# Mutating a helical minibinder against a bacterial DUF493 protein

The surface this binder covers on its target, a bacterial DUF493 domain-containing protein, combines hydrophobic side chains from helices and strands with a scattering of polar and charged groups. The 89-residue minibinder lays its first and third helices across it.

Target sequence: MIIDTNSFNLNWNKSNFLKRINSVHKFPCNYMFKFIVPISEKDKLLKFFKNDDYKLKESSSKNFISITLSKMMKNANEIIYIYEKTSKIKNIILL

Starting binder sequence: DLEEIKESLETLMEQIFEFNFAEKNPEVSREKRRKRKKKIKSAFREFKRAIKRLIKKLRRSGEKDKKLIRKLESLLFYFQDIIDLFMTQ

The two are predicted to dock like this:
């Protein structure tokens, strides 16, 4: 991919994400994660969620895959930690 | 110009995030969700328009820019694929 979407994820999310998550969620709660990655990066992403049930959907051209899962989170910082770790995956979109 | 494309992509990524953040909150009305989808479509139209304008300018300047034109066309295709994956069931 020509444009690196990772820079948008990191810079944008850090500005106000904690406040927004806490304003909507009461912890502990199940949090729905959704990610989009190039198909070549699928296995890197799935390593983070080996013991989780996730739903996969391929794009029409088969260039991308979305991963959706719900995971019990104790607080907003656990969510941010997962986003920070997965943000290292090339061309990931954190949703 | 590349700056126009970059700015429109930033806007698109912000609208995508806002839509998905709203999807996690069941209290958000269906009308508000529809309005957010509309904002994504609008931002994507602006992004496509910015890219197409640059392609048109590059084609008028000669074949030296053929490689960049192909990269820009790929970008349109990839983001259309992402938007379709994201917006449809």

All structures and binding effects described here are computed predictions rather than measurements. Each mutant is built on the running best, initially the starting binder, and compared with it.

## D81Q/L85Y

Following D81Q/L85Y, the binder is predicted to bind far more weakly. In its third helix, Asp81 originally hydrogen-bonds to target Ser59 and Ser61, while Leu85 rests against strand residues including Ile36, Phe64 and Ser66. The mutant cannot be placed reliably. Tyrosine may crowd the strands, but either mutation could be responsible.

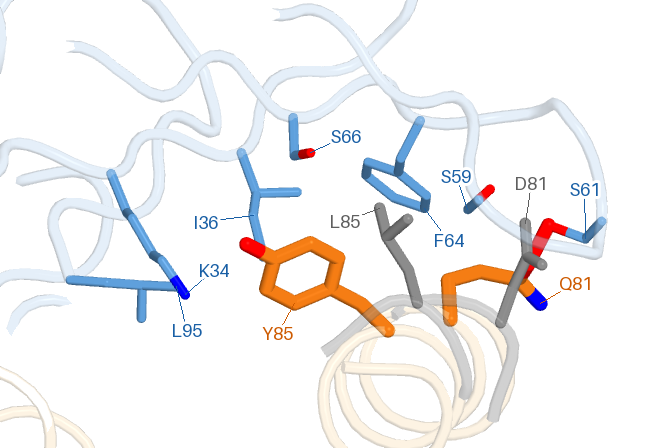
D81Q/L85Y, with old side chains in gray, new ones in orange and target residues, including Ile36, Ser59 and Phe64, in blue. Throughout, dashed lines are the polar contacts of just the one model drawn; some don't hold up in repeat predictions, and the text doesn't count them.

## E18L

In this model, E18L appears to leave the binder worse at binding the target. Glu18, in the binder's first helix, forms a salt bridge with target Arg20. Leucine has no charge to offer and finds no lasting contact instead, which probably explains the decline.

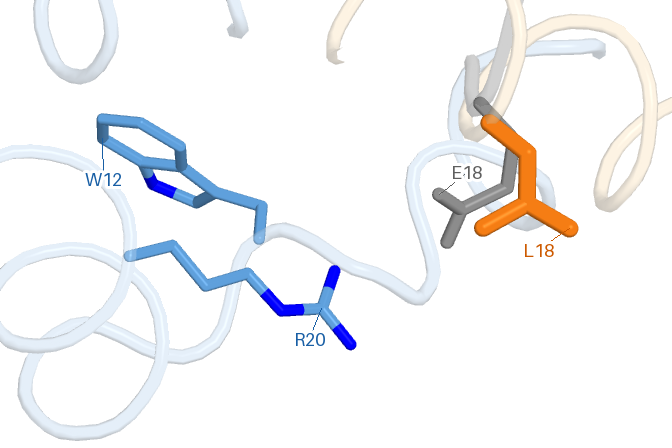
E18L beside target Trp12 and Arg20.

## E10K

Introduce E10K and what you get is no real shift in predicted binding. Both glutamate and lysine lean against target Phe8, suggesting that this contact uses the side chain's hydrocarbon stem and depends little on the charge at its tip.

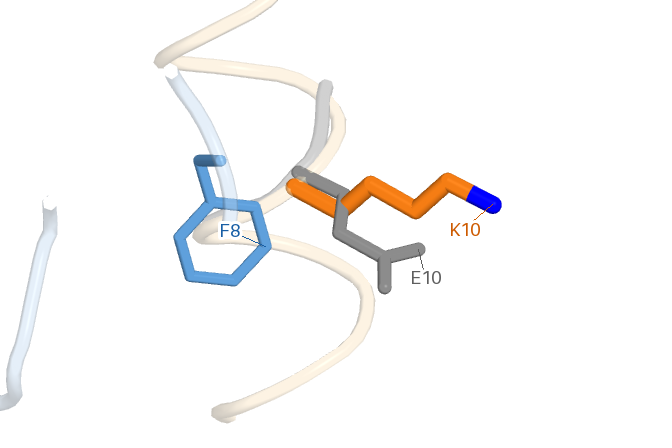
E10K beside target Phe8.

## M13Y/I82V

For M13Y/I82V, the computed verdict is a loss. Binder Met13 touches target Phe8 and Ile93, whereas tyrosine reaches only Phe8. Binder Val82 keeps isoleucine's partners, target Phe64 and Ile93. A rigid ring may fit less well than flexible methionine, or the smaller valine may pack more loosely.

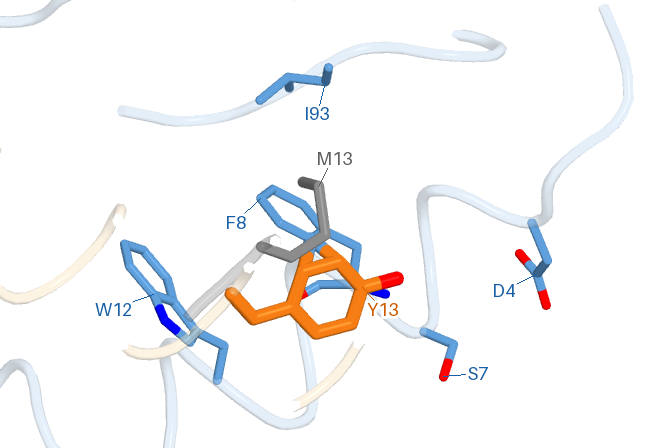
M13Y with target Phe8, Trp12 and Ile93.

## F86R

Following F86R, the binder is expected to bind more weakly. Its Phe86 lies against target Ile36 and Leu95. Arginine keeps the Leu95 contact but loses Ile36 and brings a positive charge close to target Lys34, so repulsion plausibly compounds poorer hydrophobic packing.

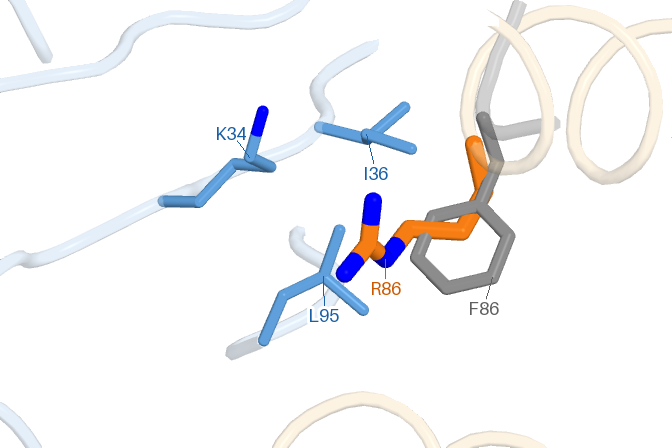
F86R with target Lys34, Ile36 and Leu95.

## F79Q

In this model, F79Q appears to make the binder far worse at binding. Binder Phe79 only grazes target Thr5, yet the mutant has no dependable bound arrangement. That marginal contact does not explain so large an effect.

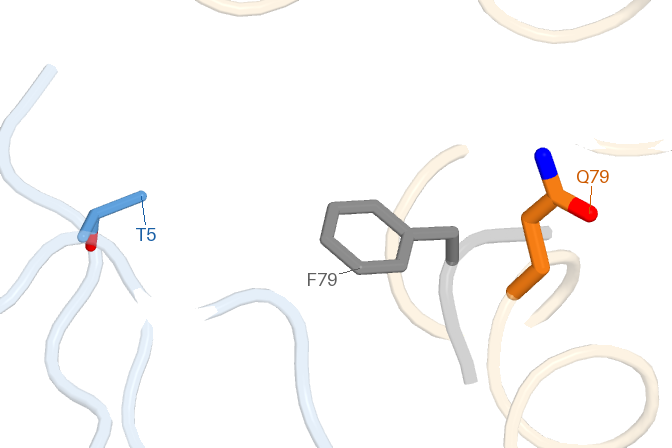
F79Q near target Thr5.

## I82V/F86Y

Introduce I82V/F86Y and predicted binding declines. Binder Val82 stays on target Phe64 but trades Ile93 for Ile36, while binder Tyr86 retains phenylalanine's contacts with target Ile36 and Leu95. Both mutants containing I82V fare worse, which casts suspicion on the shorter side chain, although neither isolates it.

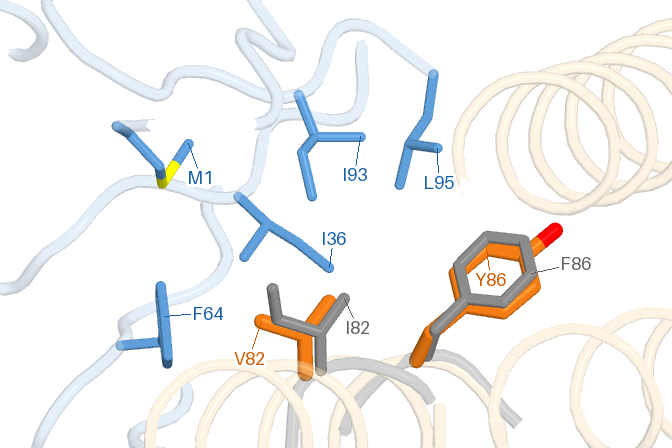
I82V/F86Y among target Ile36, Phe64, Ile93 and Leu95.

## E18H

The predicted verdict on E18H is a loss. Histidine is polar but mostly uncharged, and it scarcely reaches target Arg20. Two quite different replacements now remove the salt bridge and fare worse, suggesting that glutamate's negative charge is what counts.

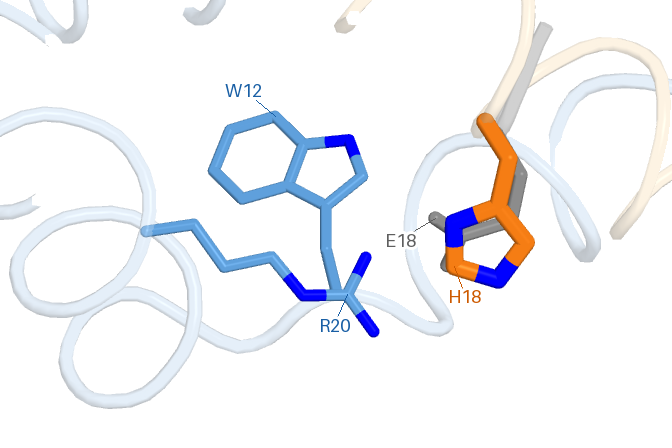
E18H beside target Trp12 and Arg20.

## K24M

Following K24M, modelled binding is weaker. Binder Lys24 hydrogen-bonds to the side chains of target Tyr31 and Tyr83 and to the backbone of Met32 and Leu95. Methionine merely rests against target His25 and Tyr31. It has a similar shape but lacks the amino group that donates those bonds, the likely cause of the loss.

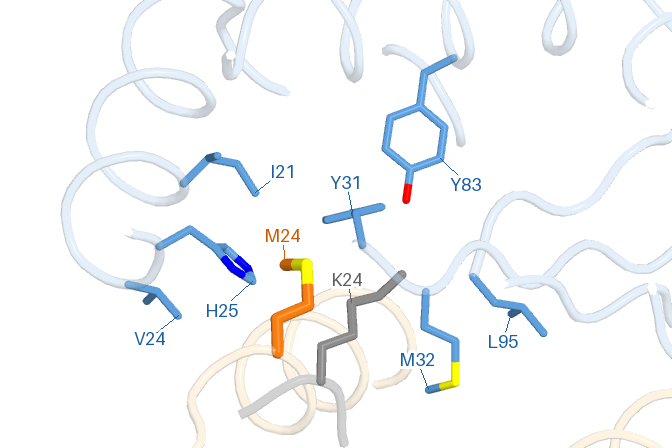
K24M with target His25, Tyr31, Met32, Tyr83 and Leu95.

## N20A

In this model, N20A appears to leave the binder better at binding, and the mutant becomes the running best. Alanine touches target Leu95, as asparagine does. One turn away, binder Phe17 leaves the target's own Phe17 for its Phe8, Asn9 and Leu95, while binder Lys24 gives up its hydrogen bond to target Tyr31. Alanine favors helices and avoids placing an amide against leucine, and either property could help.

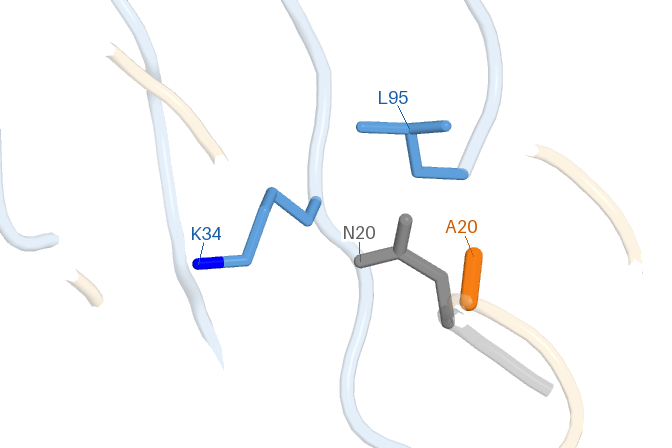
N20A beside target Lys34 and Leu95.

## K71D/D81F

Introduce K71D/D81F and you get an improvement in predicted binding, so both join N20A in the running best. Binder position 71 touches target Ile2 before and after. At binder position 81, phenylalanine sacrifices the hydrogen bonds to target Ser59 and Ser61 but spreads across Ile36, Glu58, Ser59, Phe64, Ile65 and Ser66. Burying a broad ring on these strands plausibly outweighs the lost bonds, though the charge reversal at 71 may also contribute.

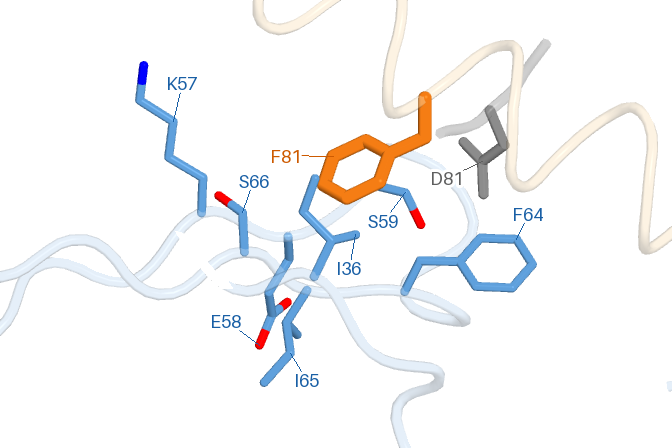
D81F with target Ile36, Glu58, Ser59, Phe64, Ile65 and Ser66.

## Y78L/F79Q

For Y78L/F79Q, the computed verdict is neutral, and neither is kept. Binder Tyr78 now touches a wide patch and hydrogen-bonds to the backbone of target Ile36 and Asn91, whereas leucine retains only Phe64 and Ile93. Binder Gln79 loses phenylalanine's contacts with target Thr5 and Ile93.

The contacts do not explain why this costs so little. F79Q alone is very damaging in the starting binder, so its effect seems to depend on the surrounding sequence.

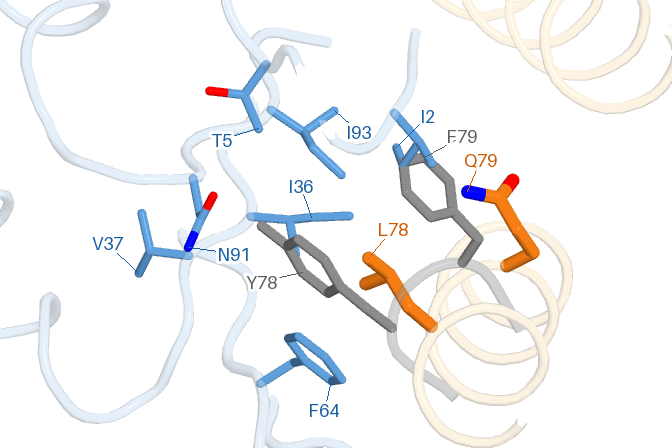
Y78L/F79Q among target Thr5, Ile36, Phe64, Asn91 and Ile93.

## F79M

Following F79M, the binder is predicted to bind about as strongly as before, and Phe79 stays. Methionine has no persistent contact with the target, again suggesting that the ring's packing against target Thr5 and Ile93 adds little in this background.

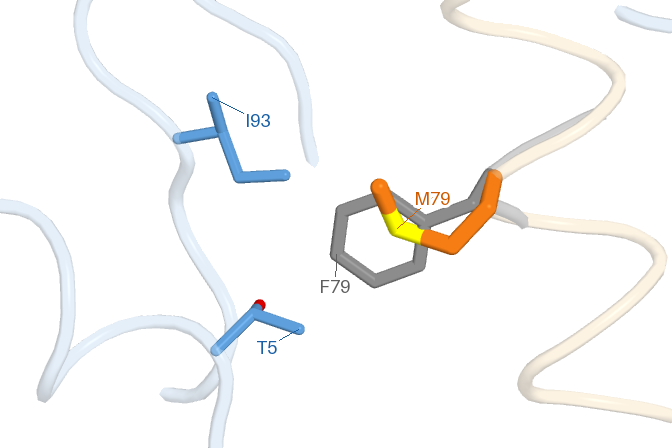
F79M near target Thr5 and Ile93.

## F77M/F81L

In this model, F77M/F81L appears to leave the binder far worse at binding. Beforehand, binder Phe77 only brushes target Phe64, while binder Phe81 covers the strands. Afterward, no trustworthy placement emerges. Losing the broad ring at 81 is the likelier cause, but the two mutations are not tested separately.

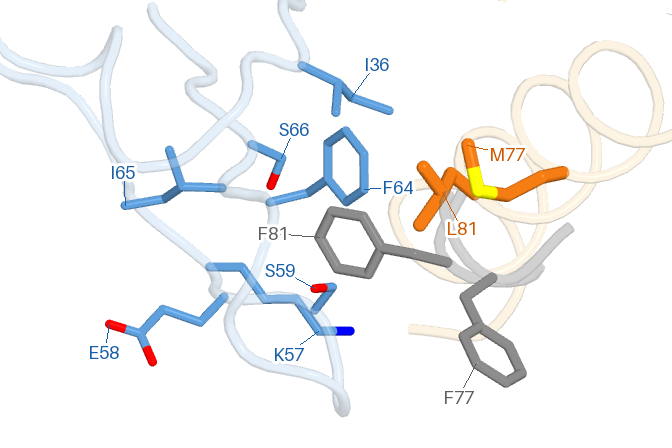
F77M/F81L with target Ile36, Ser59, Phe64 and Ser66.

## F77D

Introduce F77D and predicted binding improves, so the mutation enters the running best. Where phenylalanine hardly meets target Phe64, aspartate sits against it and hydrogen-bonds to target Ser61. That loop serine loses its earlier partner with D81F, and binder Asp77 seems to restore the polar pairing while Phe81 keeps its packing.

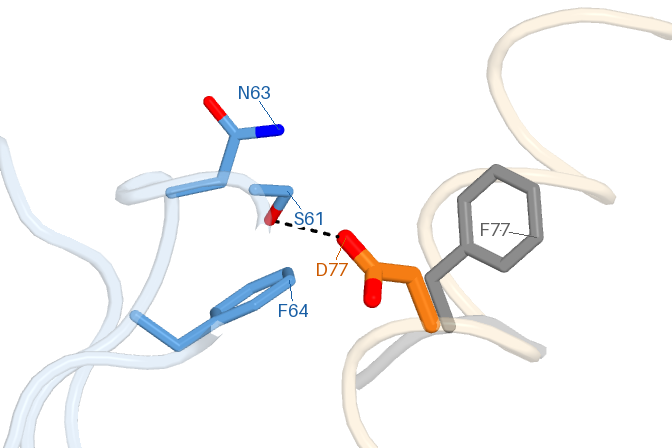
F77D beside target Ser61, Asn63 and Phe64.

## E10I

The modelled verdict on E10I is neutral, and the binder keeps Glu10. Isoleucine touches target Phe8 just as glutamate does. Acidic, basic and hydrophobic side chains all appear to serve about equally here.

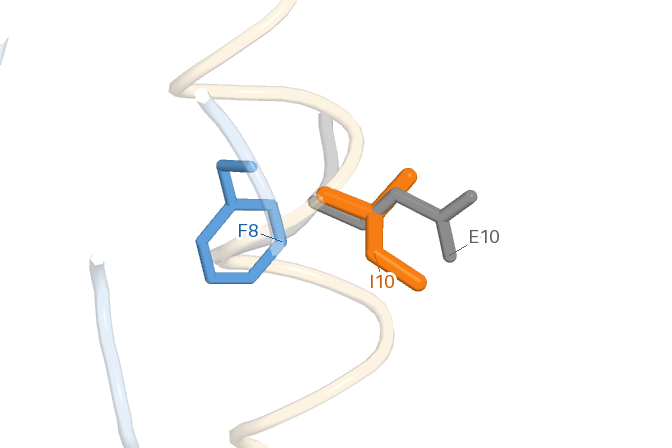
E10I beside target Phe8.

## L85V

Following L85V, the binder is expected to bind more weakly. Both side chains touch target Ile36 and Ser66, so the contacts alone do not explain the decline. Valine is shorter and less favorable in a helix, and may fill this space less snugly.

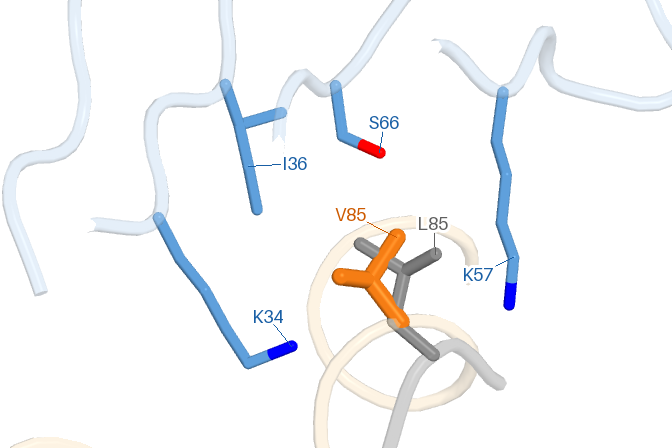
L85V with target Lys34, Ile36, Lys57 and Ser66.

## Y78M

In this model, Y78M appears to leave the binder no better or worse at binding, and it is not carried forward. Methionine gives up tyrosine's hydrogen bonds to the target backbone but still touches target Ile36, Phe64 and Ile93. As with leucine earlier, hydrophobic contact with the latter two may be enough.

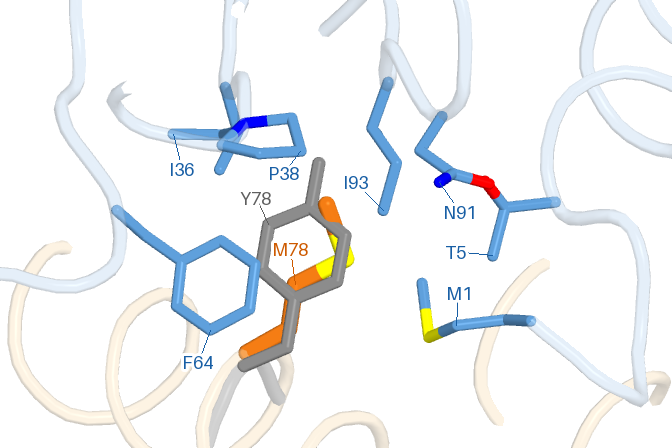
Y78M among target Ile36, Phe64, Asn91 and Ile93.

## N20A/K71D/F77D/D81F

The best design overall carries N20A/K71D/F77D/D81F. It has a confidently modelled interface and is predicted to bind far better than the starting binder.

Final binder sequence: DLEEIKESLETLMEQIFEFAFAEKNPEVSREKRRKRKKKIKSAFREFKRAIKRLIKKLRRSGEKDKKLIRDLESLLDYFQFIIDLFMTQ

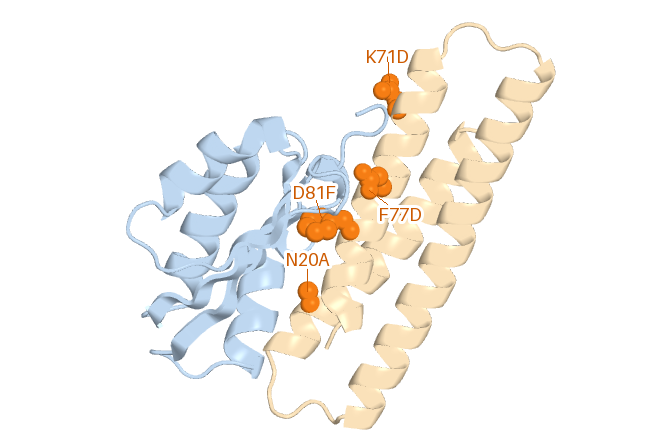
The whole final complex, with the target in pale blue, the binder in pale orange and the N20A/K71D/F77D/D81F side chains as orange spheres.

## What this target wants from a binder

On the binder's first helix, the predictions favor an acidic Glu18 opposite target Arg20, a small Ala20 against target Leu95, and Lys24 donating hydrogen bonds to the target backbone. On the third helix, they favor Asp77 paired with target Ser61, followed by substantial hydrophobic side chains over the target's strands: Phe81, Ile82, Leu85 and Phe86. The evidence for binder Phe81 and Ile82, as for Met13 and Asp71, comes only from paired mutations.

Binder position 10 accepts varied chemistry, and 78 tolerates other hydrophobic residues. Position 79 calls for care, since its tolerance appears only in later backgrounds. The predictions argue against removing the charges at binder positions 18 and 24, shortening Leu85, giving up the ring at 81, or placing a positive charge at 86 beside target Lys34.